Q: What is the target, and where does the binder sit?

A: It is a PilZ domain-containing protein from Sphingomonas. The site is a largely hydrophobic helix face near the end of the chain, with neighboring loops and a polar stretch near the beginning.

Q: Here is the target: MFAARVQPERRQSERDEVFYRTRASAVGLGSFSAQVVNISANGFMARTEAEVAIGQTLSIRLPVIGEVKAEVRWSLGGRIGCQFVRMIDLASYLELLGTLLKEAR

And here is the starting design, a 94-residue minibinder: MSRALRRAWRRVERRLRRIWRRNGFRDDRAFRRYARFVMRLWVRLLERLGFDFARVGEDEPLTEDEARLVRRAGRILLRAVALYLAHAAALARQ

Predicted structure:
Amino acid sequence: MFAARVQPERRQSERDEVFYRTRASAVGLGSFSAQVVNISANGFMARTEAEVAIGQTLSIRLPVIGEVKAEVRWSLGGRIGCQFVRMIDLASYLELLGTLLKEAR
Amino acid sequence: MSRALRRAWRRVERRLRRIWRRNGFRDDRAFRRYARFVMRLWVRLLERLGFDFARVGEDEPLTEDEARLVRRAGRILLRAVALYLAHAAALARQ
Repeated sequence: MFAARVQPERRQSERDEVFYRTRASAVGLGSFSAQVVNISANGFMARTEAEVAIGQTLSIRLPVIGEVKAEVRWSLGGRIGCQFVRMIDLASYLELLGTLLKEAR
Repeated sequence: MSRALRRAWRRVERRLRRIWRRNGFRDDRAFRRYARFVMRLWVRLLERLGFDFARVGEDEPLTEDEARLVRRAGRILLRAVALYLAHAAALARQ
């Protein structure tokens, strides 16, 4: 029961914890709410009630860089792990992260 | 930049150099250019996190809150840069 060995959160040492509520969209789903809970230059984890499929591309709205595309890599228990289609450049990522951390609750 | 901030940057730069070399980069001139670029990002990140550069005079020690922001910025910066340098190193091996 507690032995969920497939929890991607264990790889979070390479990610920054955040709390950012935003909108995302995907073909066939329209616009939906997502709450980003961790992020790195390569991707993010978010909570959502939307039924996104593994492999699906979504657009998500982020500060500084606007809407960016990401591919859903896993989905478990209302959380999704996503990889950005293109790695965010270093300068933009640090500006984004600074904004997210300043605004986080 | 105050003395306290210069010391903090030197600590970050030393760790940056270790990451640089660990990923196989060996050009010192390129490192210095990259480090200057990264230092500008460190300053911008501190501003975004709320650090007030105008408050800190040349010989003024950092407050506890300021030191915490500086450490936080350093962690964030080095984590990000480690990812980018590892990615660059992987591309160079193709």

What kind of evidence describes the pair?

A: All structures and binding effects here are computed predictions, not laboratory measurements. Each trial changes the binder and is compared with the template, the best design so far.

Q: The first trial changes Tyr84 to Arg and His87 to Ile in helix 3. What happens?

A: Tyr84 lies against target Ala41 and Met87 through Leu90, hydrogen bonding to the backbone of Ile88, Asp89 and Leu90, while His87 touches target Met87. The result is a predicted loss. Ile87 still meets Met87, but Arg84 keeps only Met87, Asp89 and the Ile88 bond. Reduced packing may contribute, though either change could be responsible.

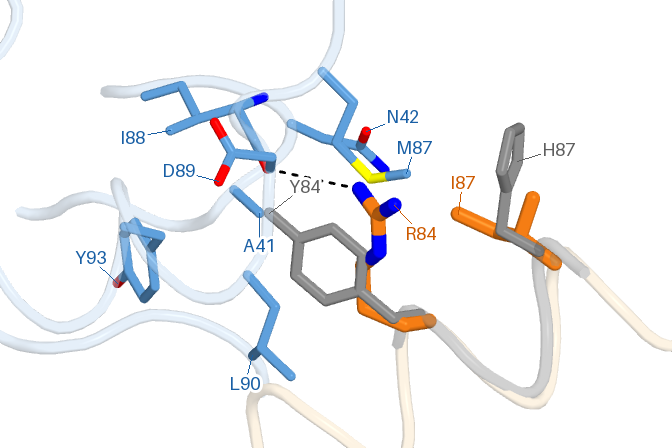
Tyr84 to Arg and His87 to Ile near target Met87 through Leu90, with old side chains gray, new ones orange and target residues blue. Here and below, any dashes link polar atoms that lie close in one sampled model; the discussion ignores those that don't recur across predictions.

Q: What about Arg48 to His in helix 2, with Ala80 to Met in helix 3?

A: Arg48 forms a salt bridge with target Glu95, touches Gly98 and hydrogen bonds to Thr99; Ala80 touches target Tyr93. Predicted binding is about the same, so the template stays. His48 hydrogen bonds to Glu95 and keeps Gly98, while Met80 reaches target Leu90, Tyr93, Leu94 and Leu97. Extra packing may offset the missing salt bridge, or both changes may matter little.

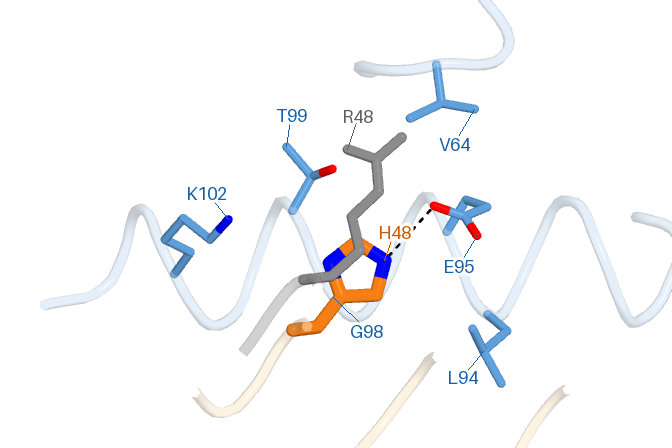
Arg48 to His beside target Glu95, Gly98 and Thr99.

Q: And Arg44 to Trp, in helix 2?

A: Arg44 also forms a salt bridge with target Glu95. Replacing it is predicted to weaken binding. Trp44 rests on target Leu94 and Glu95, and binder Arg48 loses its salt bridge too. The ring probably cannot repay the lost charge pairing.

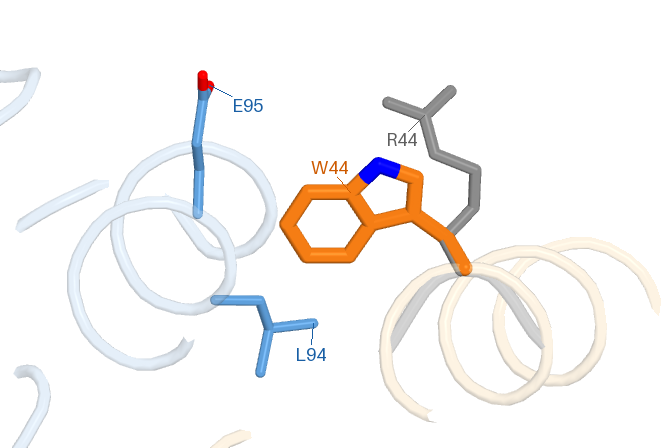
Arg44 to Trp near target Leu94 and Glu95, with the old binder overlaid on the new pose.

Q: What does Arg48 to Leu do?

A: It removes the arginine that meets target Glu95, Gly98 and Thr99. This is computed to be favorable, and Leu48 enters the template. It lies against Glu95 and Gly98 without the polar bonds. Glycine leaves a flat spot on a helix, which a compact hydrophobic side chain may cover better.

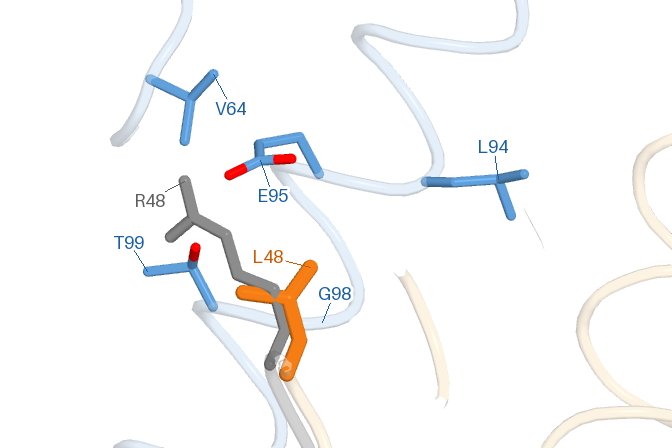
Arg48 to Leu beside target Glu95, Gly98 and Thr99.

Q: How about Met39 to Arg in helix 2 and Leu77 to Val in helix 3?

A: Met39 has no lasting target contact, and Leu77 only grazes target Leu94. The pair gives a predicted gain, and both are kept. Arg39 and Val77 engage the target no more than their predecessors, though binder Arg72 picks up target Leu101, a contact also seen at the start. The contacts offer no clear explanation.

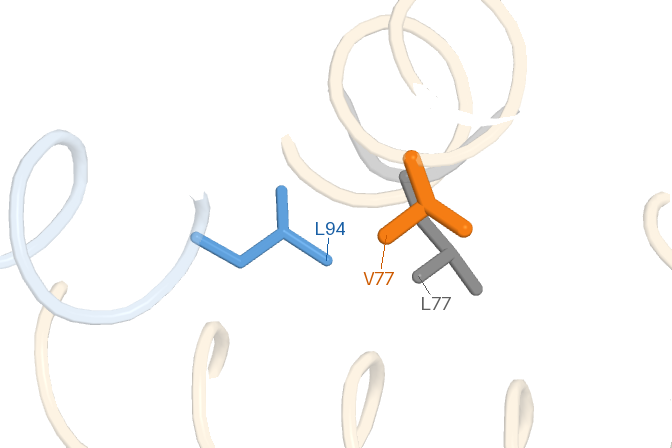
Leu77 to Val beside target Leu94.

Q: What if Leu41 in helix 2 changes to Tyr?

A: Leu41 nestles against target Leu90, Ala91 and Leu94. The change is predicted to destabilize the complex severely. No reliable binding arrangement emerges, perhaps because this hydrophobic patch cannot fit a bigger ring with a polar tip.

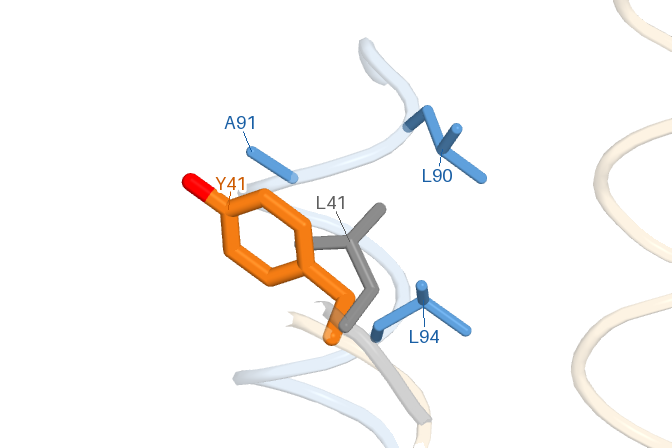
Leu41 to Tyr near target Leu90, Ala91 and Leu94.

Q: And Tyr34 to Arg in helix 2, together with Tyr84 to Asn?

A: Tyr34 skims target Leu90, while Tyr84 has its broad packing and backbone bonds around target Ile88. The combination is predicted to strengthen binding, and both join the template. Arg34 only brushes Leu90, and Asn84 brushes Met87 and Leu90. However, binder Val77 and Ala80 now press on target Leu94, and binder Leu83 on target Ala41. A smaller residue at 84 may let helix 3 settle closer, but neither change is tested alone.

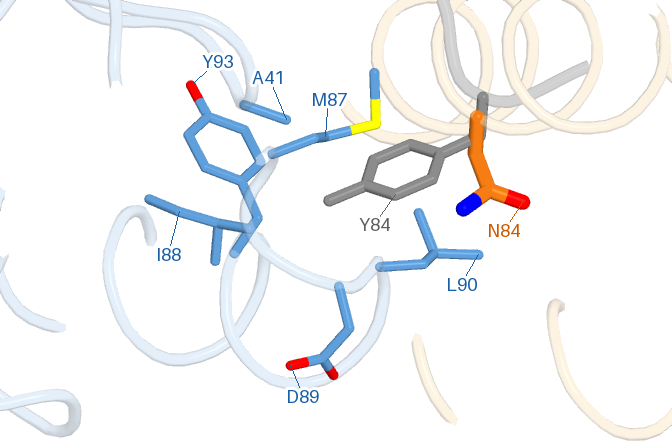
Tyr84 to Asn near target Ala41 and Met87 through Leu90.

Q: What comes of Leu83 to Val, in helix 3?

A: Leu83 contacts target Ala41, Asn42 and Met87. The change is computed to be roughly neutral and is not kept. Val83 meets target Glu14 instead, apparently a fair exchange.

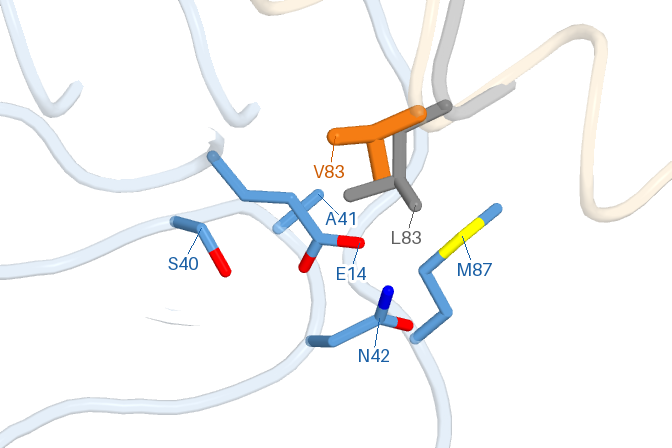
Leu83 to Val near target Glu14, Ala41, Asn42 and Met87.

Q: And Leu45 to Phe in helix 2, with Val81 to Ala in helix 3?

A: Leu45 lightly touches target Leu94 and Gly98, and Val81 rests on target Leu90. There is no clear predicted gain or loss, so the template stands. Phe45 sits against Leu94, Leu97 and Gly98, while Ala81 scarcely reaches Leu90. Binder Ala80 and Leu83 lose target Leu94 and Met87, respectively. Added and lost packing may cancel.

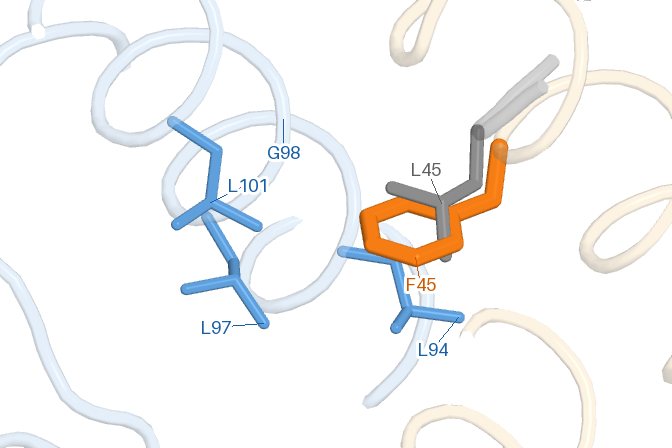
Leu45 to Phe near target Leu94, Leu97 and Gly98.

Q: What about Arg72 to Val and Asn84 to Val, both in helix 3?

A: Arg72 lies against target Leu101, and Asn84 grazes target Met87 and Leu90. The predicted loss is large. Val72 holds no steady contact, Val84 remains marginal, and binder Ala80 loses target Leu94. Valine may be too short at 72, and its branched shape generally suits helices poorly, but the two effects cannot be separated.

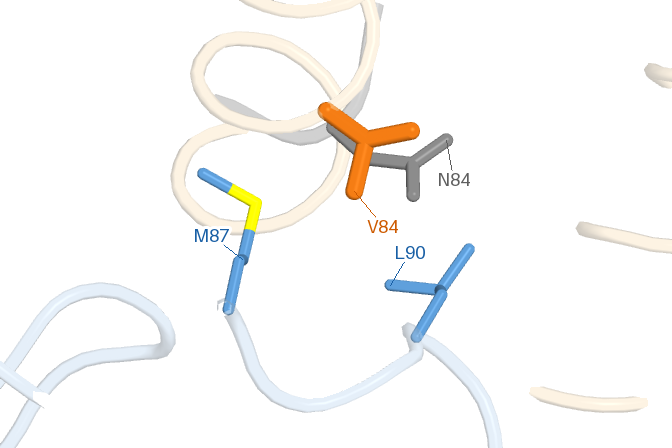
Asn84 to Val beside target Met87 and Leu90.

Q: How do Leu49 to Thr, in helix 2, and Val81 to Met fare?

A: Leu49 covers target Leu101 and Val81 covers target Leu90, at opposite ends of the helix face. The pair is computed to be highly unfavorable, with no dependable pose. Threonine might give up hydrophobic contact, or methionine might crowd its neighbors.

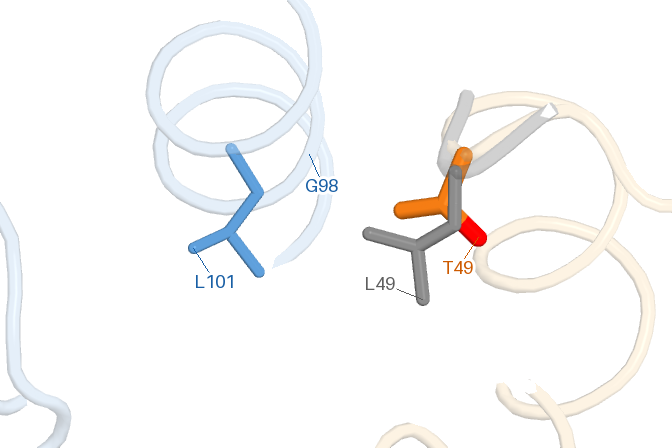
Leu49 to Thr near target Gly98 and Leu101.

Q: And Ala80 to Phe by itself?

A: Ala80 sits against target Tyr93 and Leu94. This change is predicted to weaken binding greatly, and the binder cannot be placed with confidence. Since flexible methionine is tolerated in an earlier paired trial, the trouble is plausibly the rigid ring rather than size alone.

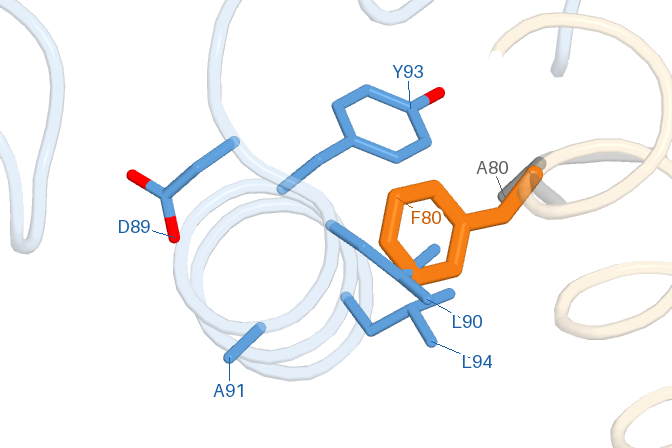
Ala80 to Phe near target Leu90, Tyr93 and Leu94, with the variant overlaid on the template's pose.

Q: What happens with Ile76 to Gln and Leu83 to Arg, along helix 3?

A: Ile76 touches target Leu97, and Leu83 touches target Ala41, Asn42 and Met87. Together the changes are predicted to destabilize the complex sharply, leaving the new contacts uncertain. Both put polar groups where hydrophobic ones meet the target, a likely cost, though either could dominate.

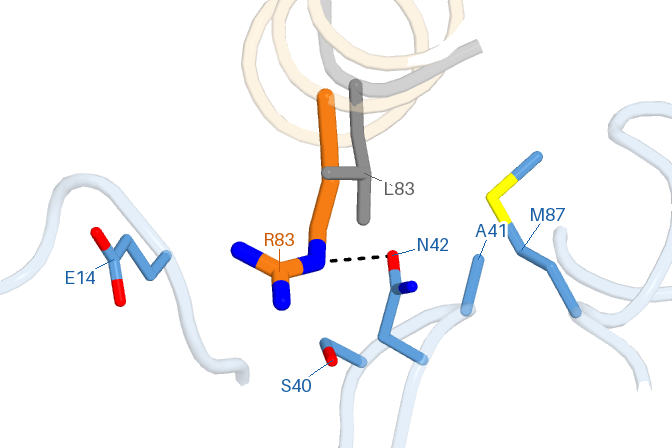
Leu83 to Arg near target Ala41, Asn42 and Met87.

Q: What about Asn84 to Tyr with His87 to Ile?

A: Asn84 just reaches target Met87 and Leu90, and His87 rests on Met87. A large predicted loss follows. Tyr84 recovers its broad packing and its bonds to the backbone of target Ile88 and Asp89, and Ile87 keeps Met87. Yet binder Val77 and Ala80 lose target Leu94. Tyrosine may prop the helix away from the target, although Ile87 could also be costly.

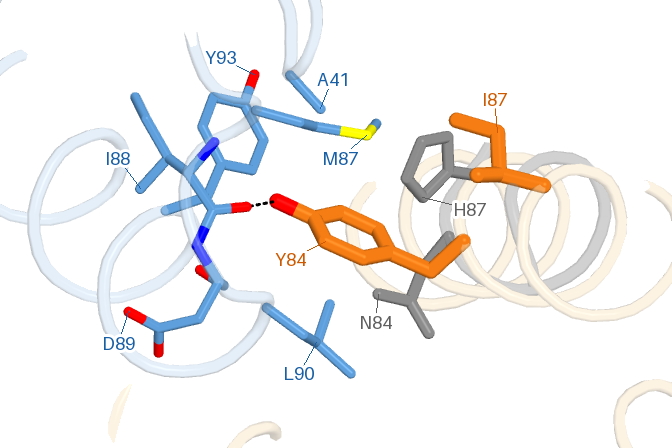
Asn84 to Tyr and His87 to Ile near target Ala41 and Met87 through Leu90.

Q: And Leu41 to Lys with His87 to Arg?

A: Leu41 meets target Leu90, Ala91 and Leu94, and His87 meets target Met87. This is computed to be strongly unfavorable. Arg87 keeps Met87, but Lys41 loses Leu90, which binder Phe37 and Asn84 now contact. Binder Leu48 leaves target Glu95, and binder Leu83 leaves target Ala41 and Asn42. A charge on the hydrophobic patch is a plausible cause, though it is not isolated.

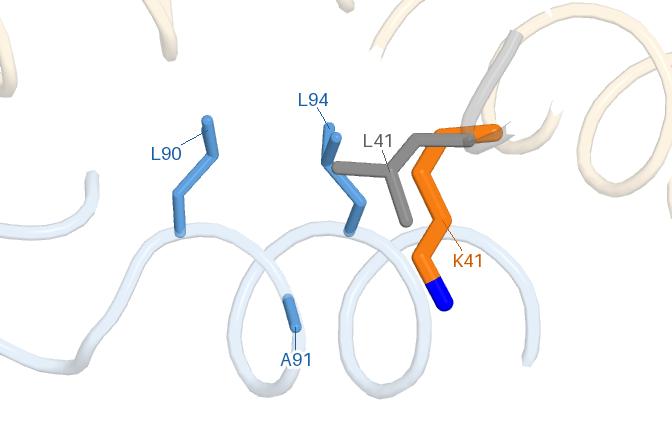
Leu41 to Lys beside target Leu90, Ala91 and Leu94.

Q: What do Leu48 to Arg and Leu83 to Glu do?

A: Leu48 lies on target Glu95 and Gly98, and Leu83 on target Ala41, Asn42 and Met87. The pair is predicted to weaken binding. Arg48 regains the Glu95 salt bridge and the Thr99 hydrogen bond, while Glu83 only hydrogen bonds to the Ala41 backbone. These polar bonds seem a poor substitute for hydrophobic packing.

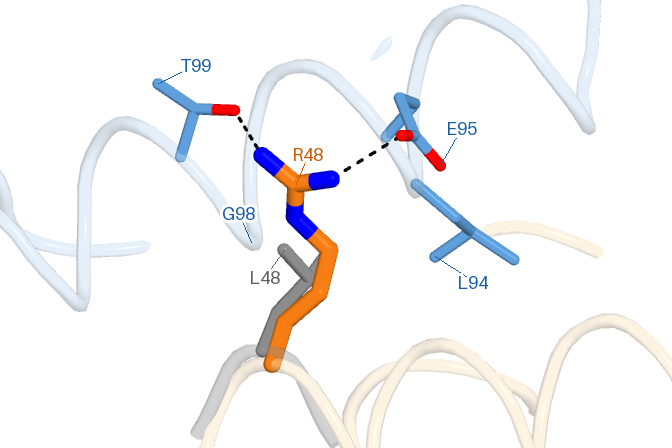
Leu48 to Arg near target Glu95, Gly98 and Thr99.

Q: Which design comes out best overall?

A: The one carrying Tyr34 to Arg, Met39 to Arg, Arg48 to Leu, Leu77 to Val and Tyr84 to Asn. It shows a large predicted gain over the start, with a confidently modelled interface.

Its sequence is: MSRALRRAWRRVERRLRRIWRRNGFRDDRAFRRRARFVRRLWVRLLELLGFDFARVGEDEPLTEDEARLVRRAGRIVLRAVALNLAHAAALARQ

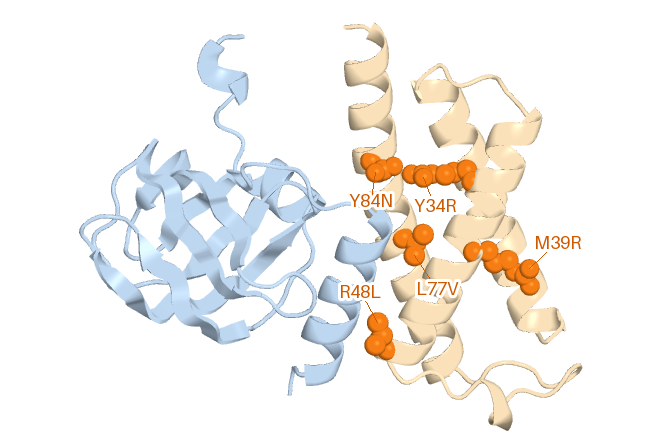
The final complex, with the target pale blue, the binder pale orange and side chains that differ from the start as orange spheres.

Q: So what does this target want from a binder?

A: The predictions favor aliphatic side chains along the target helix from Leu90 to Leu101, supplied by binder Leu41, Leu48, Leu49, Ile76, Val77, Ala80 and Val81. Binder Leu83 and His87 cover the loops around target Met87, and the long Arg72 reaches target Leu101. Positive charge suits the acidic spots, where binder Arg44 pairs with target Glu95 and binder Arg79, never varied, with target Asp16. At binder position 84, asparagine appears preferable to tyrosine despite touching less, though that rests on paired changes.

The predictions disfavor aromatic rings at binder positions 41, 44 and 80. Less certainly, they argue against polar or charged replacements at 41, 49, 76 and 83, and against replacing Arg72 or His87. They seem to reward a close fit around target Leu94 more than extra hydrogen bonds at the edges.